Shaping a minibinder for an Acinetobacter BRCT domain-containing protein

How can a small helical protein hold on to a surface where greasy side chains lie among amides and charges? That is the problem posed by this mostly helical site on a BRCT domain-containing protein from Acinetobacter. All structures and effects described here come from computation, not experiment.

Target sequence: MNSEAVDSLYIKRFIETNELSDEEVSEPHYQEMIAWLDKFVTYFFHVREISSYKHVTYKKIYDVIKPIENSEFKIFVNNLLILNVLDDHFQACDLYSEDIISVDKEWINECILNQSYVDPFTEESISKEDFSKIISRYFSFTDEFKEYLKHDHS

Starting minibinder, 87 residues: MSKRQILEYLEKKNPSMFKDITDLILLLIMETFRKMGGGGNYTDEEVDEILKIVQDKAIKELGKNEDDKTMIKEAAQFILFQIVFIN

Folding the sequences together gives this model.
Amino acid sequence: MNSEAVDSLYIKRFIETNELSDEEVSEPHYQEMIAWLDKFVTYFFHVREISSYKHVTYKKIYDVIKPIENSEFKIFVNNLLILNVLDDHFQACDLYSEDIISVDKEWINECILNQSYVDPFTEESISKEDFSKIISRYFSFTDEFKEYLKHDHS
Amino acid sequence: MSKRQILEYLEKKNPSMFKDITDLILLLIMETFRKMGGGGNYTDEEVDEILKIVQDKAIKELGKNEDDKTMIKEAAQFILFQIVFIN
């Protein structure tokens, strides 16, 4: 069985989640995103140790799909989150000491909801711009996606 | 955040009507991204424009009273900024 047959579930979910008509699916814009999704799933379907990917970056995702034009890249990554392929995580890096800590997703969500940004190292109020310099996002695979890859590797 | 995680978070904050609101807001954000181009790489001014478009459309569709309008505005802001604000 070849890898193209394994990819159809997430392509279906992409079409359903974005409520794409048959005509919209045929548009070059959506065909490109579907191709990126197919590349992404196929790449990780053939990876020997999916559990070792605990810190996936935007760069890793970019390198896997190798987009010709990157205008849709962050939308694509957001679709991977929406489809429950990836889960996002946050870490904070102190700009002076270079100390790194994990930051709870719920704490980040509260900052965003309230538009009230706090430096996790000093506990002082800071600007949105300074917060975005301290906080970074990375990804891991969800259990759902890892189980999908295991069950289809027969 | 997955769609399920977004829904769970917003329902904890305000349990009434958030499923329909969340679904509509996500759809409107993606539609607006497509119309503007840029792939999620927007200036602060562009993000503010996207937010206003999404809020106005969602309120027109589901905003029955002032409490619902406030709920929709807050949900749209959270979801949009969750997508575009953090690298």

Each variant is made from the current lead, which at first is the starting design.

Binder G38, in a loop, has no steady contact with the target. What verdict describes the binding consequence of G38H?

Prediction: Decline. The variant has no reliable modelled placement and is set aside. Contacts do not explain this, though the loop may need glycine's flexibility.

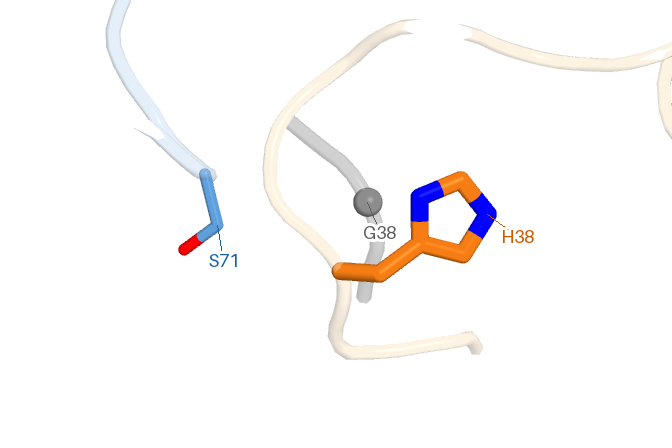
G38H, laid onto the earlier pose near target S71, with the old side chain gray, the new one orange and target residues blue. The close-ups each come from a single predicted structure, whose polar contacts are dashed; some don't hold up in repeat predictions, and the text doesn't count them.

Binder Q77, in helix 4, rests against target Q115. Does Q77F make this a weaker binder?

Prediction: Yes, weaker, so Q77 stays. The new contacts are uncertain. A rigid ring may fit poorly where a flexible amide meets a polar neighbour.

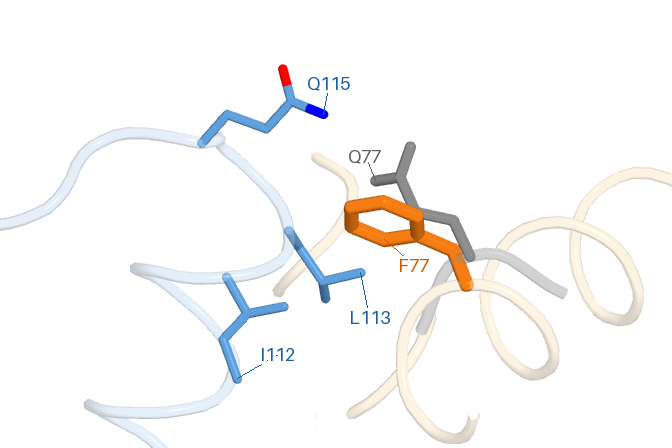
Q77F beside target I112, L113 and Q115.

Binder L27, in helix 2, touches target E19, while F85, in helix 4, nestles among target Y117, K128, F131 and S132. Would L27K with F85Y tighten or loosen the grip?

Prediction: Loosen it, and the pair is dropped. No dependable bound arrangement emerges, and this variant alone cannot say which edit is responsible.

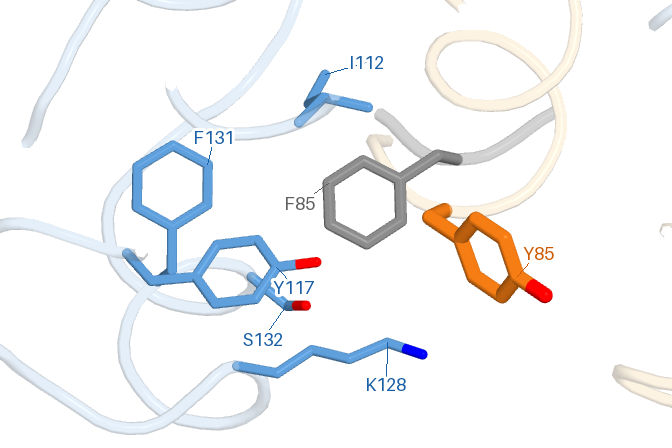
F85Y, from the paired edits, with target I112, Y117, K128, F131 and S132.

Binder F85 still lies among those target residues. What does F85Y alone do to binding?

Prediction: Nothing. It ranks about level, and the current lead stands. Y85 keeps target K128 and makes a backbone hydrogen bond to target S132, but leaves the aromatic neighbours, perhaps an even trade. The previous decline therefore points to L27K or the combination.

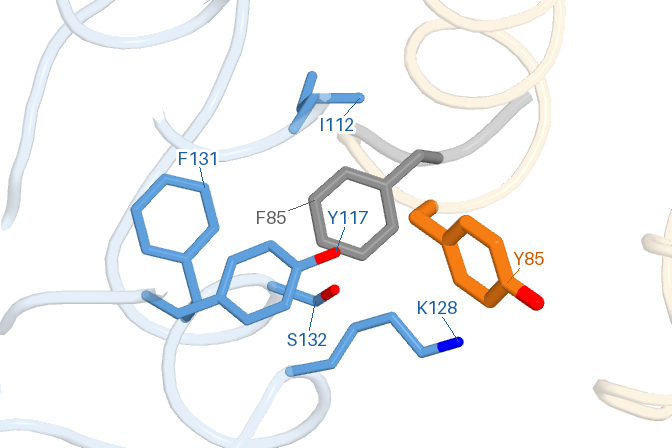
F85Y alone, with target I112, Y117, K128, F131 and S132.

Binder F33, in helix 2, leans on target I75. Might F33Y weaken binding?

Prediction: Yes, it weakens it, so F33 remains. The modelled complex is unreliable. Burying a hydroxyl against a greasy isoleucine may be the cost.

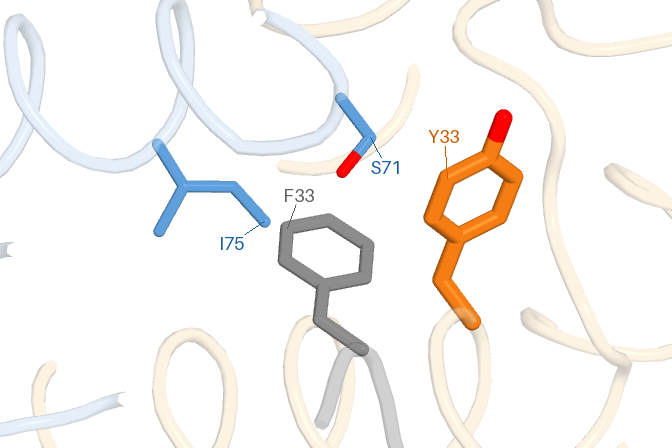
F33Y near target S71 and I75.

Binder D23, in helix 2, has no lasting target partner. Would D23A tighten or loosen the grip?

Prediction: Tighten it, and D23A enters the current lead. A23 only grazes target T17, N18 and I82, but the binder shifts, bringing its K19 and T22 onto target I82 and its D20 near the like-charged target E19. Helix 4 gives up some contacts. Removing a carboxylate, which is costly to pull from water, probably lets helix 2 settle closer.

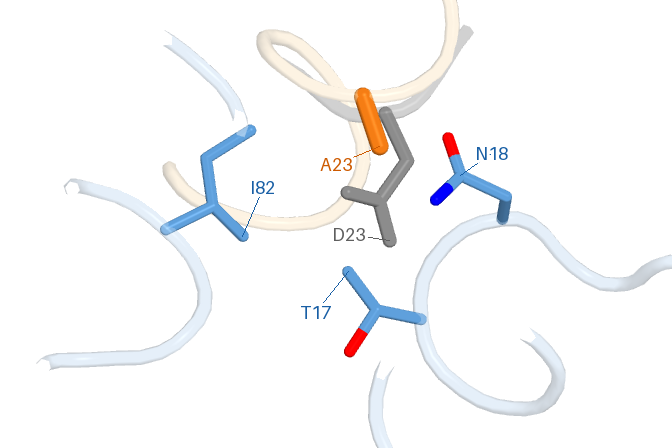
D23A, with the old binder laid onto the new pose, near target T17, N18 and I82.

Binder L26, in helix 2, now lies against target I75 and N78, and binder F85 against target K128. What word sums up binding after L26N with F85R?

Prediction: Decline, and a large one. No trustworthy placement remains, and neither edit is kept. Asparagine may spoil hydrophobic packing and arginine may repel target K128, but their shares cannot be separated.

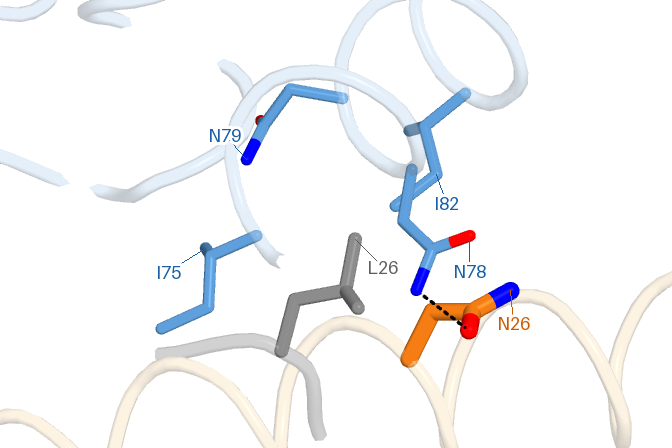
L26N among target I75, N78, N79 and I82.

Binder Q82, in helix 4, hydrogen-bonds to target N78 and R137, and the binder's terminal N87 pairs backbone to backbone with R137. Does Q82N with N87V make a weaker binder?

Prediction: Yes, far weaker, and both are discarded. The bound geometry is unresolved. The shorter amide may miss its partners, or valine may suit the chain end poorly.

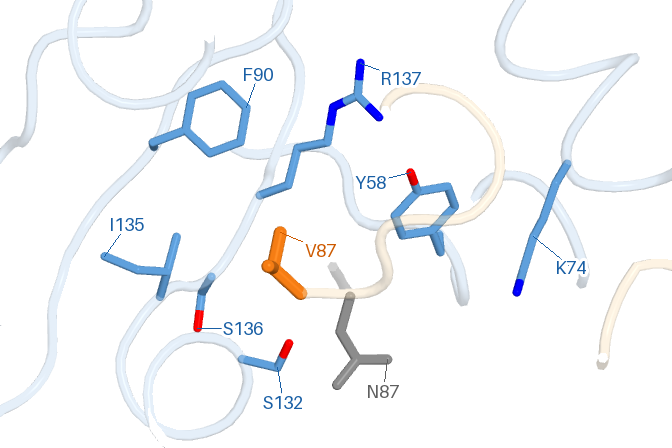
N87V near target K74, F90, I135, S136 and R137.

Binder N87 thus retains its backbone bond to target R137. Would N87S tighten or loosen the hold?

Prediction: Loosen it, so N87 stays. Serine preserves that bond, while binder K19 loses target I82 and binder L26 gains it. These contacts do not clearly explain the decline.

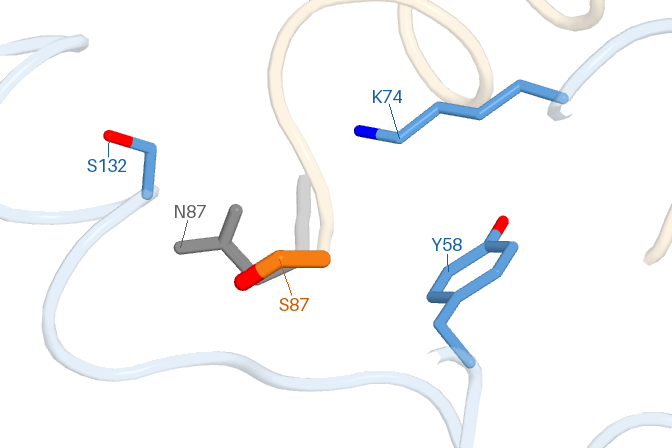
N87S near target Y58, K74 and S132.

Binder I83, in helix 4, presses against target K74 and makes a backbone hydrogen bond to it. What follows for binding from I83T?

Prediction: Decline. The edit is dropped. T83 hydrogen-bonds to target N78 but lets go of K74, and binder Q82 loses its own bond to N78. Threonine seems to swap polar partners while sacrificing packing.

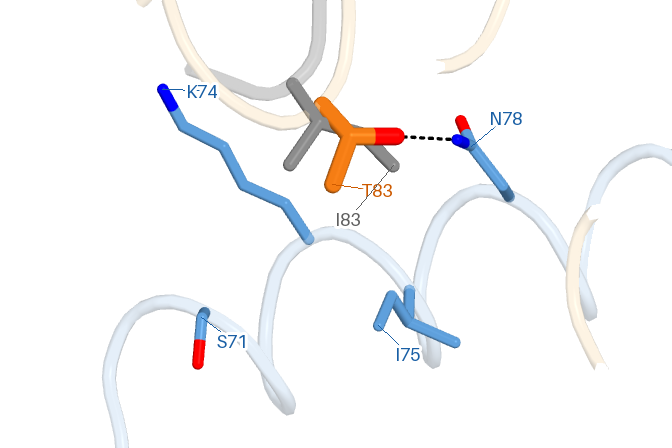
I83T beside target S71, K74, I75 and N78.

In the current lead, which carries D23A, binder F85 rests on target K128. Does F85Y weaken binding here?

Prediction: Not weaker; stronger, in fact, and it is carried forward. Y85 still rests on K128. Elsewhere, binder R4 gains a salt bridge to target E110, and binder L26 and Q82 reach target I82 and F90 respectively, though other contacts lapse. Since this edit is neutral without D23A, its benefit likely depends on the shifted pose.

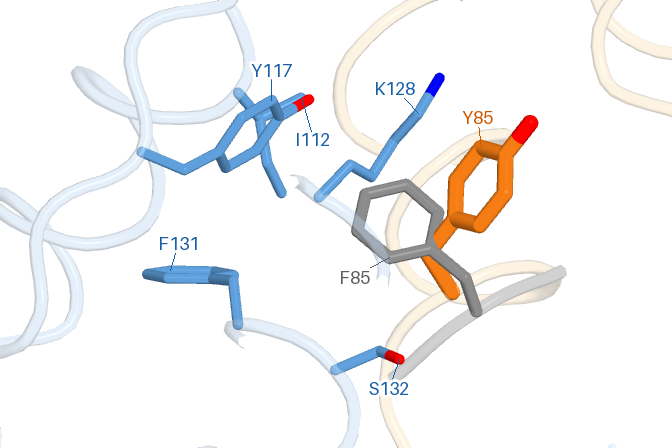
F85Y with target I112, Y117, K128, F131 and S132.

Binder N87 still pairs with the backbone of target R137. Would N87L tighten or loosen the grip?

Prediction: Loosen it greatly, and the current lead stands. No credible docking is found. Together with the serine and valine variants, this suggests that asparagine's particular shape and polarity suit this end.

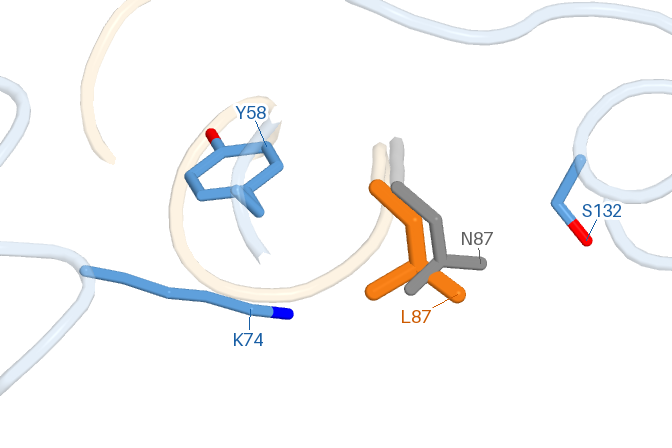
N87L near target Y58, K74 and S132.

Binder L27 now just brushes target Y30. Which word describes the binding consequence of L27R?

Prediction: Improvement. The edit is kept, with R27 hydrogen-bonding to the backbone of target N18. Charge alone is a doubtful explanation, given the variant containing L27K. Arginine's reach and hydrogen-bond donors may matter, as may the changed pose.

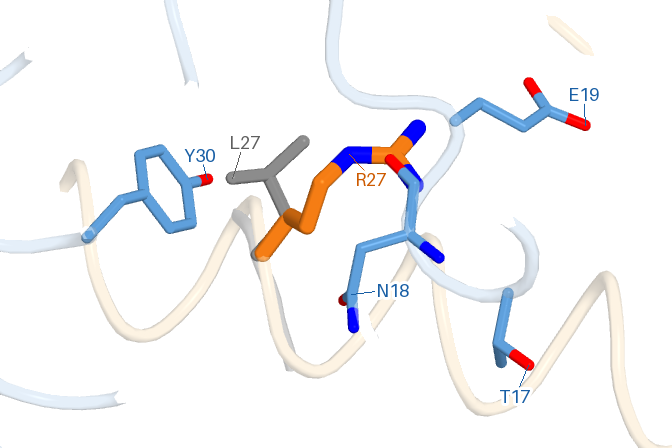
L27R among target T17, N18, E19 and Y30.

Binder F78, in helix 4, sits against target N109 and I112. Is the F78I variant a weaker binder?

Prediction: No, a stronger one, and it becomes the current lead. I78 meets target N109 and L113, while binder F81 moves from target Q115 onto Y117, K128 and F131. The smaller side chain may let that nearby ring seat itself better.

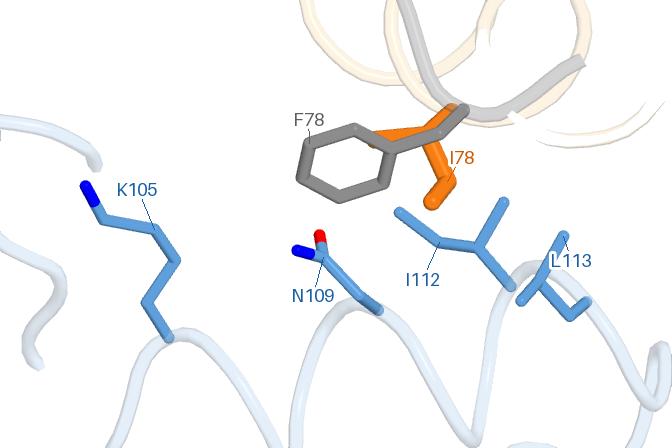
F78I beside target K105, N109, I112 and L113.

Binder D20, in helix 2, lies near the like charge of target E19, and binder E74, in helix 4, touches target L113. Would D20K with E74L tighten or loosen the grip?

Prediction: Tighten it, and both are kept. K20 only skims target E19, L74 lies on target L113, and binder S2 gains a hydrogen bond to target E110. Relief of repulsion and a better hydrophobic match are both plausible, but neither edit is tested alone.

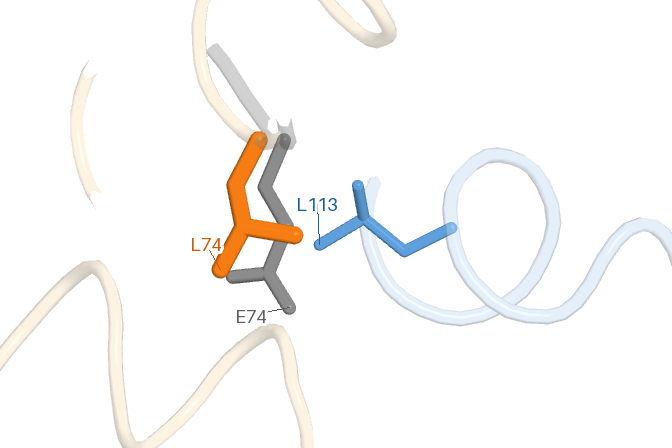
E74L beside target L113.

Which design ranks best overall? It carries D20K, D23A, L27R, E74L, F78I and F85Y, has a confidently modelled interface, and is predicted to bind far better than the start.

Final sequence: MSKRQILEYLEKKNPSMFKKITALILRLIMETFRKMGGGGNYTDEEVDEILKIVQDKAIKELGKNEDDKTMIKLAAQIILFQIVYIN

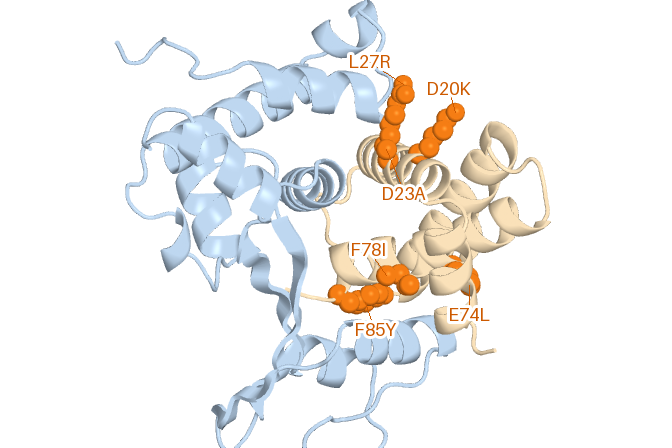
The whole final complex, target pale blue and binder pale orange, with side chains that differ from the start as orange spheres.

What does this target want from a binder? The predictions favor a grip carried mainly by helices 2 and 4. On binder helix 4, they favor aliphatic residues at 74 and 78 against target L113, aromatic rings at 81 and 85 near target K128, and isoleucine at 83. The preferred design keeps amides at binder 77, 82 and 87, the last two engaging target R137.

On binder helix 2, they favor a small residue at 23, hydrophobic L26 and M30 along the target helix bearing I75 and I82, and arginine at 27, which in the final model also forms a salt bridge with target E24. They argue against acids at binder 23 and possibly 20 and 74, tyrosine at 33, histidine in place of G38, phenylalanine at 77, threonine at 83, and serine or leucine at 87.